# Reading a nanobody interface on ribosomal protein eS24

A histidine on a helix, lying beside a strand of glutamates and hydrophobic residues, marks this site on small ribosomal subunit protein eS24 from TACK group archaea. The binder was a nanobody, numbered here sequentially along its chain. All structures and outcomes came from computational prediction, and none was tested experimentally.

Target: MELELVSRRENSLLKRDELVFRVRFRGGTPSRRELREMIARHLGKSPANIFIRRISTEYGKEEALVFVMAYHSRAMALMMEPKHIIRKNEGAEGVAS

Starting nanobody: QVQLVESGGGLAQAGGSLRLSCAASGRTSNIFSMAWFRQPPGKEREFVAAGYWISGRTYYADSVKGRFTISRDNAKNTVYLQMNSLKPEDTAVYYCAATSLIGSFTPEKFSYWGQGTQVTVSS

Co-folded model of the target and the binder:
Amino acid sequence: MELELVSRRENSLLKRDELVFRVRFRGGTPSRRELREMIARHLGKSPANIFIRRISTEYGKEEALVFVMAYHSRAMALMMEPKHIIRKNEGAEGVAS
Amino acid sequence: QVQLVESGGGLAQAGGSLRLSCAASGRTSNIFSMAWFRQPPGKEREFVAAGYWISGRTYYADSVKGRFTISRDNAKNTVYLQMNSLKPEDTAVYYCAATSLIGSFTPEKFSYWGQGTQVTVSS
Repeated sequence: MELELVSRRENSLLKRDELVFRVRFRGGTPSRRELREMIARHLGKSPANIFIRRISTEYGKEEALVFVMAYHSRAMALMMEPKHIIRKNEGAEGVAS
Repeated sequence: QVQLVESGGGLAQAGGSLRLSCAASGRTSNIFSMAWFRQPPGKEREFVAAGYWISGRTYYADSVKGRFTISRDNAKNTVYLQMNSLKPEDTAVYYCAATSLIGSFTPEKFSYWGQGTQVTVSS
């Protein structure tokens, strides 16, 4: 699985980075949890501060665009990130939001 | 398109110090990491140091760890290589490189390269 940064925008008002990654993979699309943890590791942040908004795949291709909000802190993320996105990203490790 | 320009090379005595700079210009929003490579006389290009643009995490080749420090300024368009305790074996052409790919620090993973700056360390 290969990861490439497509774009980055710093949002200082919301204390987050707005990132787009391209992921290339063999087999099935990587899970949201796998992507969240891998991206967090490369950004030097806790997975708790990383929220995947969308995973966009194209039929027949082994690649996806991954739209990510990387917050400076957990508190800011809980304040600013839509509840349904928090629920999609907070699996067995977290509690229901 | 990204353009990289190195500076700061030159002649140093063993035990001395030099500071290399690499200025990036153009579309830098997709740069994930920048790195320094070097090519000693008669040898292939080898990894020296790298930094992730966003996180600031740094990585070093074993041969320079503890002696060289990669850093960047607050504008985030320039990276530096502070080279302390220089040795004659550090003599090489030093290249700045940049990539949007996340992964290993091999030359093939880097899309953008500077022209290189000569560092010569005499005994």

Each variant was built on and compared with the reference, meaning the best design up to that point.

## 1. S100A

In the nanobody's CDR3, S100 hydrogen-bonded to and rested against target E4, while its backbone paired with target L5. Replacing it with alanine was predicted to be deleterious, and the reference stayed. The variant could not be placed reliably on the target. Losing the hydroxyl, a good partner for a carboxylate, may have been responsible.

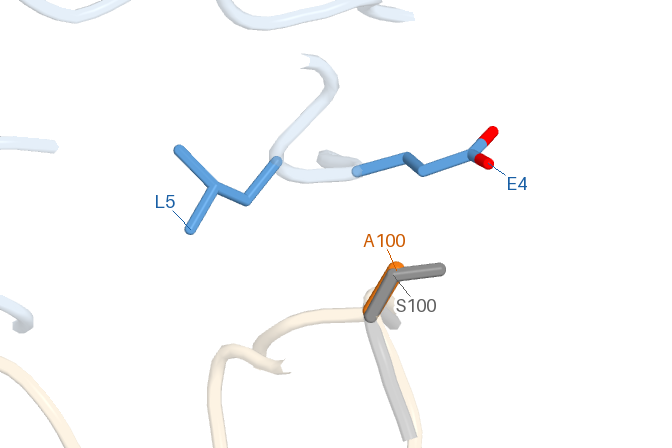
S100A near target E4 and L5, with the old side chain gray, the new one orange and target residues blue. These views use one predicted model apiece and draw its polar contacts as dashes; the text follows the consensus of the predictions, so the two can differ.

## 2. S100N

The same serine, with its bonds to target E4 and L5, became asparagine. This was predicted to be strongly deleterious and was dropped. Again, no dependable binding geometry emerged. Asparagine can donate hydrogen bonds, but its larger amide perhaps fitted poorly so near the paired backbones.

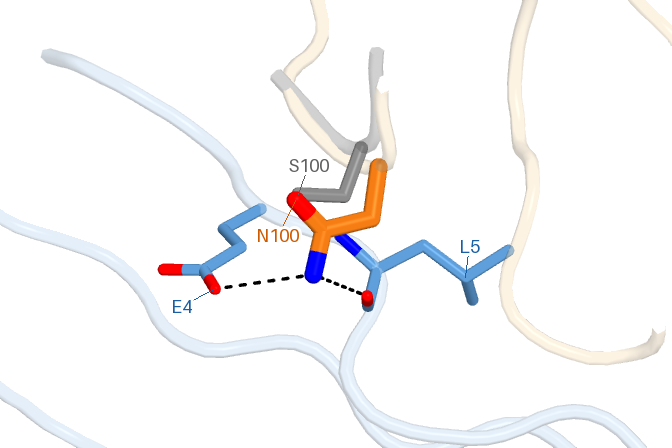
S100N beside target E4 and L5.

## 3. N30G

N30 in CDR1 lay against target V6. The prediction for glycine was deleterious, so asparagine remained. The modelled complex was too uncertain to interpret, though removing a side chain could both sacrifice contact and loosen the loop.

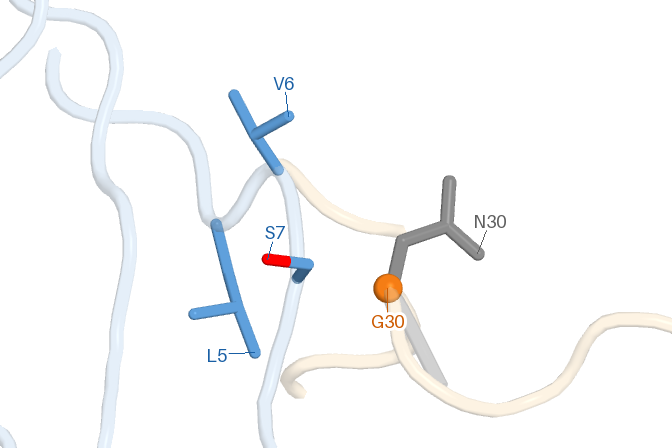
N30G with target L5, V6 and S7.

## 4. Y52R/L101W

Y52 in CDR2 only grazed target H42, while L101 in CDR3 leaned on target E2 and E4. Together, the replacements were predicted to be neutral and were not kept. R52 found no lasting partner. W101 contacted target L3, E4 and R24 but not E2, and nanobody R57 lost its hydrogen bond to the target R41 backbone. Gains and losses may have cancelled.

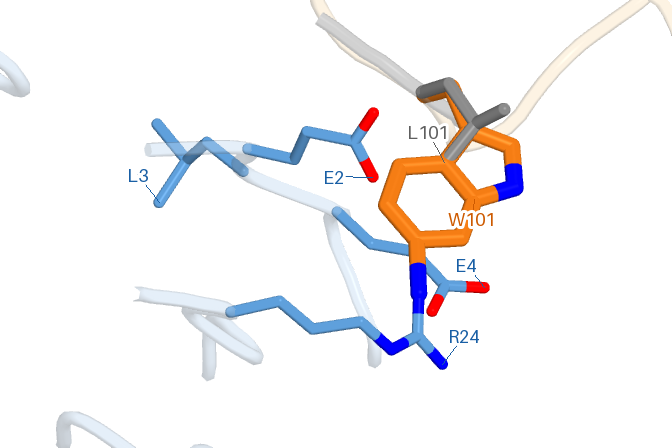
L101W among target E2, L3, E4 and R24.

## 5. Y52W

Here Y52, at the fringe of target H42, was changed alone. Tryptophan was predicted to be deleterious, leaving the reference in place. With no trustworthy arrangement of the complex, the cause was unclear, although the wider ring may have been hard to accommodate.

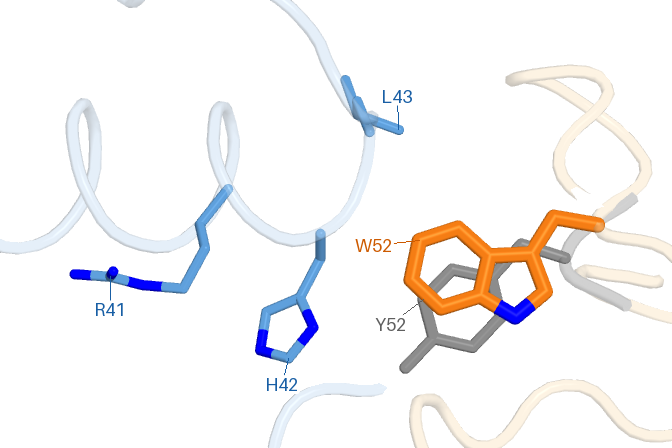
Y52W near target R41, H42 and L43.

## 6. L101I

L101, which rested on target E2 and E4, was exchanged for its isomer. This replacement was predicted to be beneficial and entered the reference. I101 touched the same glutamates, so the contacts did not explain the gain. Possibly its β-branched side chain favored an extended backbone between positions 100 and 102, both paired with the target strand.

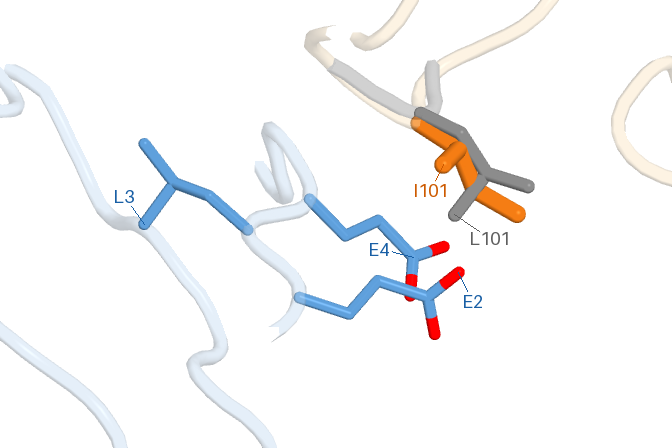
L101I alongside target E2, L3 and E4.

## 7. S100K/I102R

S100 engaged target E4 and L5. I102, also in CDR3, paired its backbone with target L3 and nestled against L3, F21 and H42. A strongly deleterious effect was predicted, and the pair was discarded. The variant had no convincing docked position. Despite the nearby glutamates, long charged side chains probably suited this close, partly hydrophobic fit poorly, but their separate effects were unknown.

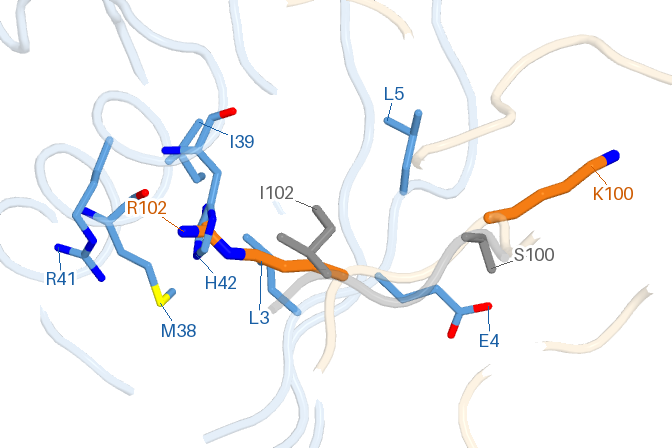
S100K/I102R laid onto the earlier design's pose, with target L3, E4, L5, M38, I39, R41 and H42.

## 8. S29D/F32W

In CDR1, S29 made a backbone hydrogen bond with target R8, and F32 sat against target L5 and H42. The pair was predicted to be beneficial, and both replacements were carried forward.

D29 kept the backbone bond and added contact with target S7. W32 reached target F21 and L43 as well as L5 and H42. Elsewhere, nanobody R27 gained a hydrogen bond to the target V6 backbone, while nanobody S55 eased away from L43. The larger ring plausibly covered more hydrophobic surface, and aspartate may have suited the positive R8, but neither replacement was tested alone.

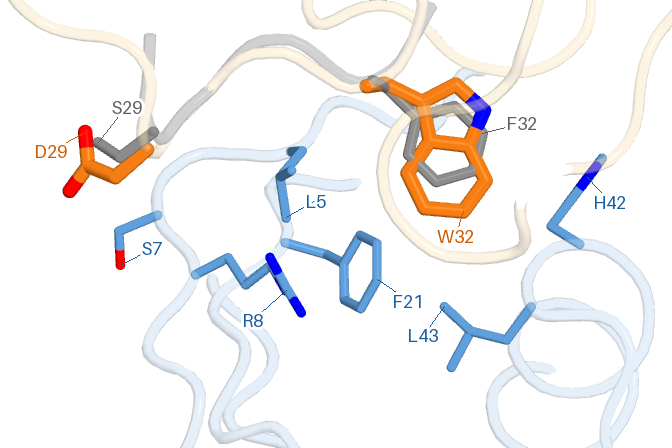
S29D/F32W with target L5, S7, R8, F21, H42 and L43.

## 9. I102Y/K109Y

I102 lay among target L3, F21 and H42, and K109 in CDR3 formed a salt bridge with target E2. Tyrosine at both positions was predicted to be strongly deleterious and was not adopted. Y102 preserved the backbone bond to L3 and the contact with H42, but no longer nestled against L3 or F21. Y109 had no persistent partner. Poorer hydrophobic fit, the missing charge pair, or both could have accounted for the decline.

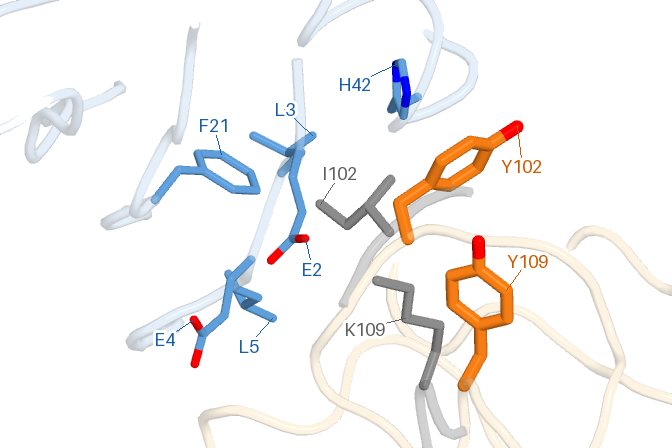
I102Y/K109Y with target E2, L3, E4, L5, F21 and H42.

## 10. S55L/I102F

S55 in CDR2 now merely brushed target H42 and L43, whereas I102 retained its contacts with L3, F21 and H42. This variant came out as strongly deleterious in the prediction, so the reference held. Its placement on the target was unreliable. As with tyrosine and arginine, position 102 may have lacked room for a larger residue, though each of these came with a second replacement.

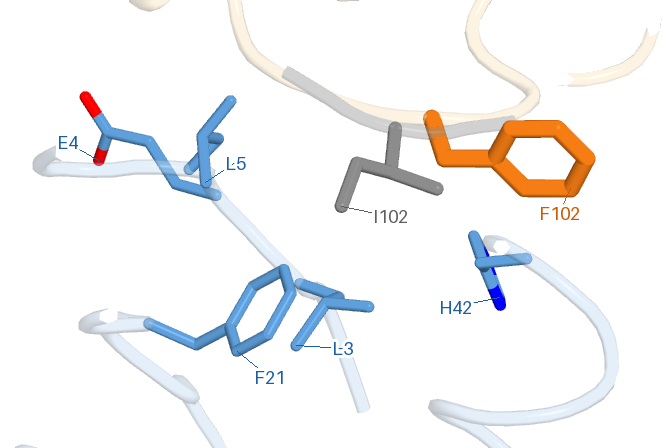
I102F near target L3, E4, L5, F21 and H42.

## 11. I31V/S100T

I31 in CDR1 skimmed target L5, and S100 bonded to E4 and L5. The combination was predicted to be deleterious and was set aside. V31 still skimmed L5, and T100 reproduced the serine's interactions. Nanobody I102 gained contact with target E4, while D29 lost contact with target S7. These shifts offered no clear explanation, but keeping the hydroxyl at 100 did not guarantee an equally good variant.

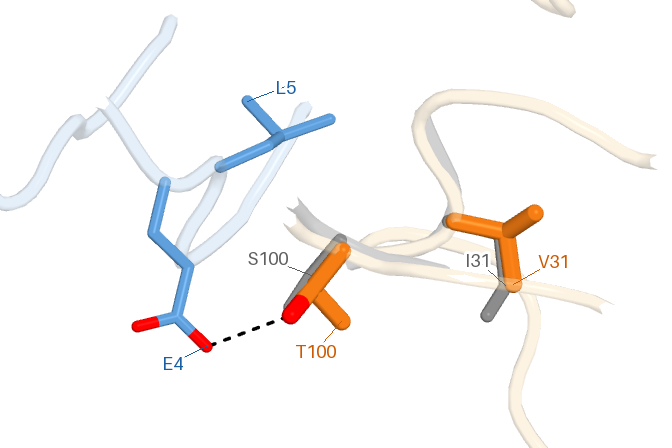
I31V/S100T beside target E4 and L5.

## 12. I54F

I54 in CDR2 lay against target R8 and L43. Phenylalanine was predicted to be neutral, and isoleucine stayed. F54 met the same partners, suggesting that either hydrophobic shape could cover the leucine and the arginine's aliphatic stem.

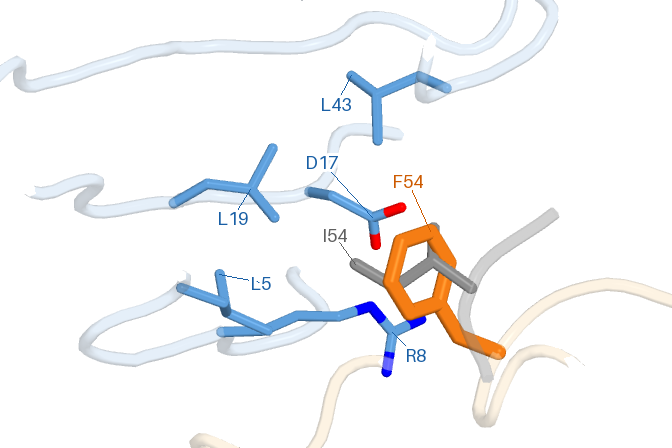
I54F with target L5, R8, D17, L19 and L43.

## 13. Y52E

Y52, still only glancing off target H42, became glutamate. The predicted effect was beneficial, and this variant became the reference. E52 remained just as peripheral, and nanobody W32 lost its contact with target F21, so direct contacts did not account for the improvement. Reduced bulk or negative charge near the target's arginines might have helped, consistent with neither tryptophan nor the arginine-containing pair bringing a gain.

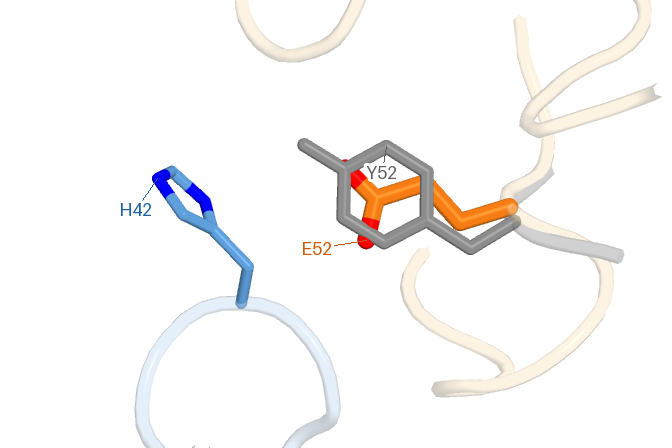
Y52E near target H42.

## 14. T106R

T106 in CDR3 had no regular contact with the target. Arginine there was predicted to be neutral and was not retained. R106 made none either, so its charge probably lay too far away to matter.

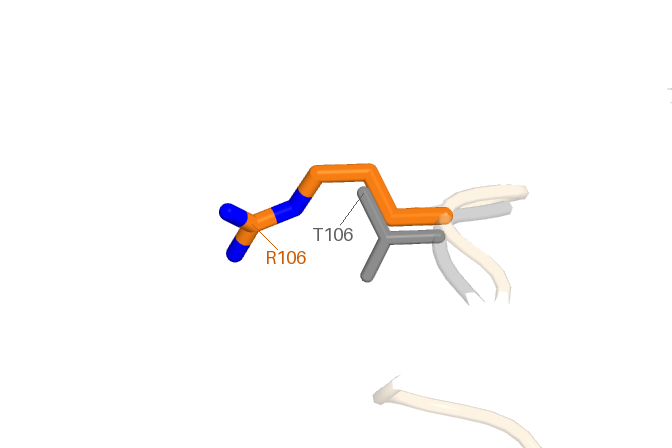
T106R, with no target residue close enough to be drawn.

## 15. R57L

R57 in CDR2 hydrogen-bonded to the backbones of target R41 and H42. Leucine was predicted to be deleterious, so arginine was kept. L57 held no stable contact, and nanobody S100 also lost its hydrogen bond to target E4. Arginine can donate hydrogen bonds to carbonyls exposed at a helix end, which leucine's side chain cannot, and this likely helped position the nanobody.

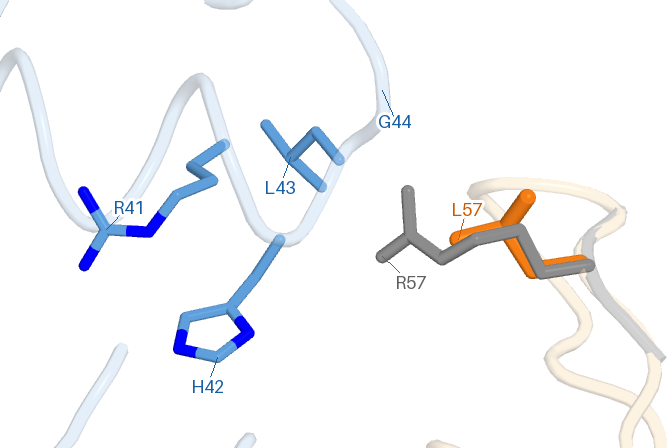
R57L with target R41, H42, L43 and G44.

## 16. W32H

W32 in CDR1 covered target L5, H42 and L43. For histidine, the prediction was deleterious, and tryptophan remained. H32 retained only L5, and nanobody S100 no longer rested against target E4. The smaller, more polar ring apparently could not span from strand to helix.

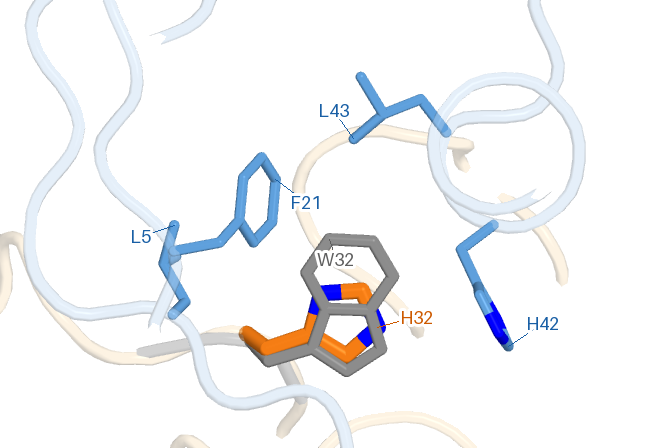
W32H among target L5, F21, H42 and L43.

## What the predictions favored

The best design carried S29D/F32W/Y52E/L101I. It was predicted to be far better than the start, with a confidently modelled interface.

Final nanobody: QVQLVESGGGLAQAGGSLRLSCAASGRTDNIWSMAWFRQPPGKEREFVAAGEWISGRTYYADSVKGRFTISRDNAKNTVYLQMNSLKPEDTAVYYCAATSIIGSFTPEKFSYWGQGTQVTVSS

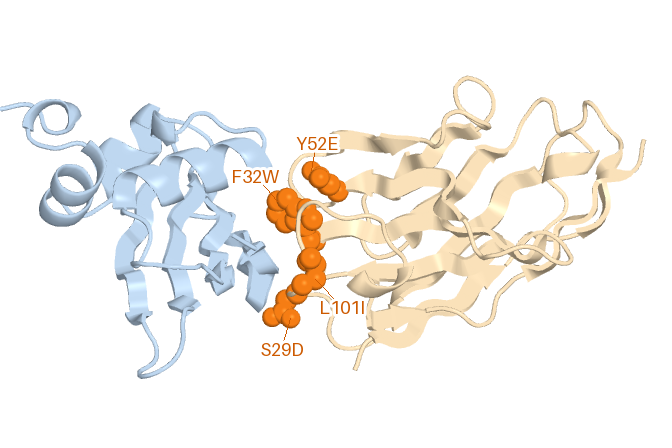
The final complex, with the target pale blue, the nanobody pale orange and side chains that differ from the start as orange spheres.

Along the target strand, the predictions favored backbone pairing from nanobody positions 29, 100 and 102 to target R8, L5 and L3. Small, hydroxyl-bearing S100 suited target E4, and isoleucine was preferred to leucine at 101. N30 and R27 engaged target V6, while K109 complemented target E2.

Between strand and helix, the favored design placed hydrophobic side chains: compact I102 against target L3, F21 and H42, broad W32 across L5, H42 and L43, and isoleucine at 54, where phenylalanine did about as well. R57 supplied hydrogen bonds at the helix end, and glutamate was preferred at peripheral position 52. Framework R72 remained near the like-charged target R8, an untested possible weakness.

The predictions argued against glycine at 30, histidine at 32, tryptophan at 52, leucine at 57 and replacing S100. They also disfavored aromatic or charged residues at 102, although that evidence came only from paired replacements.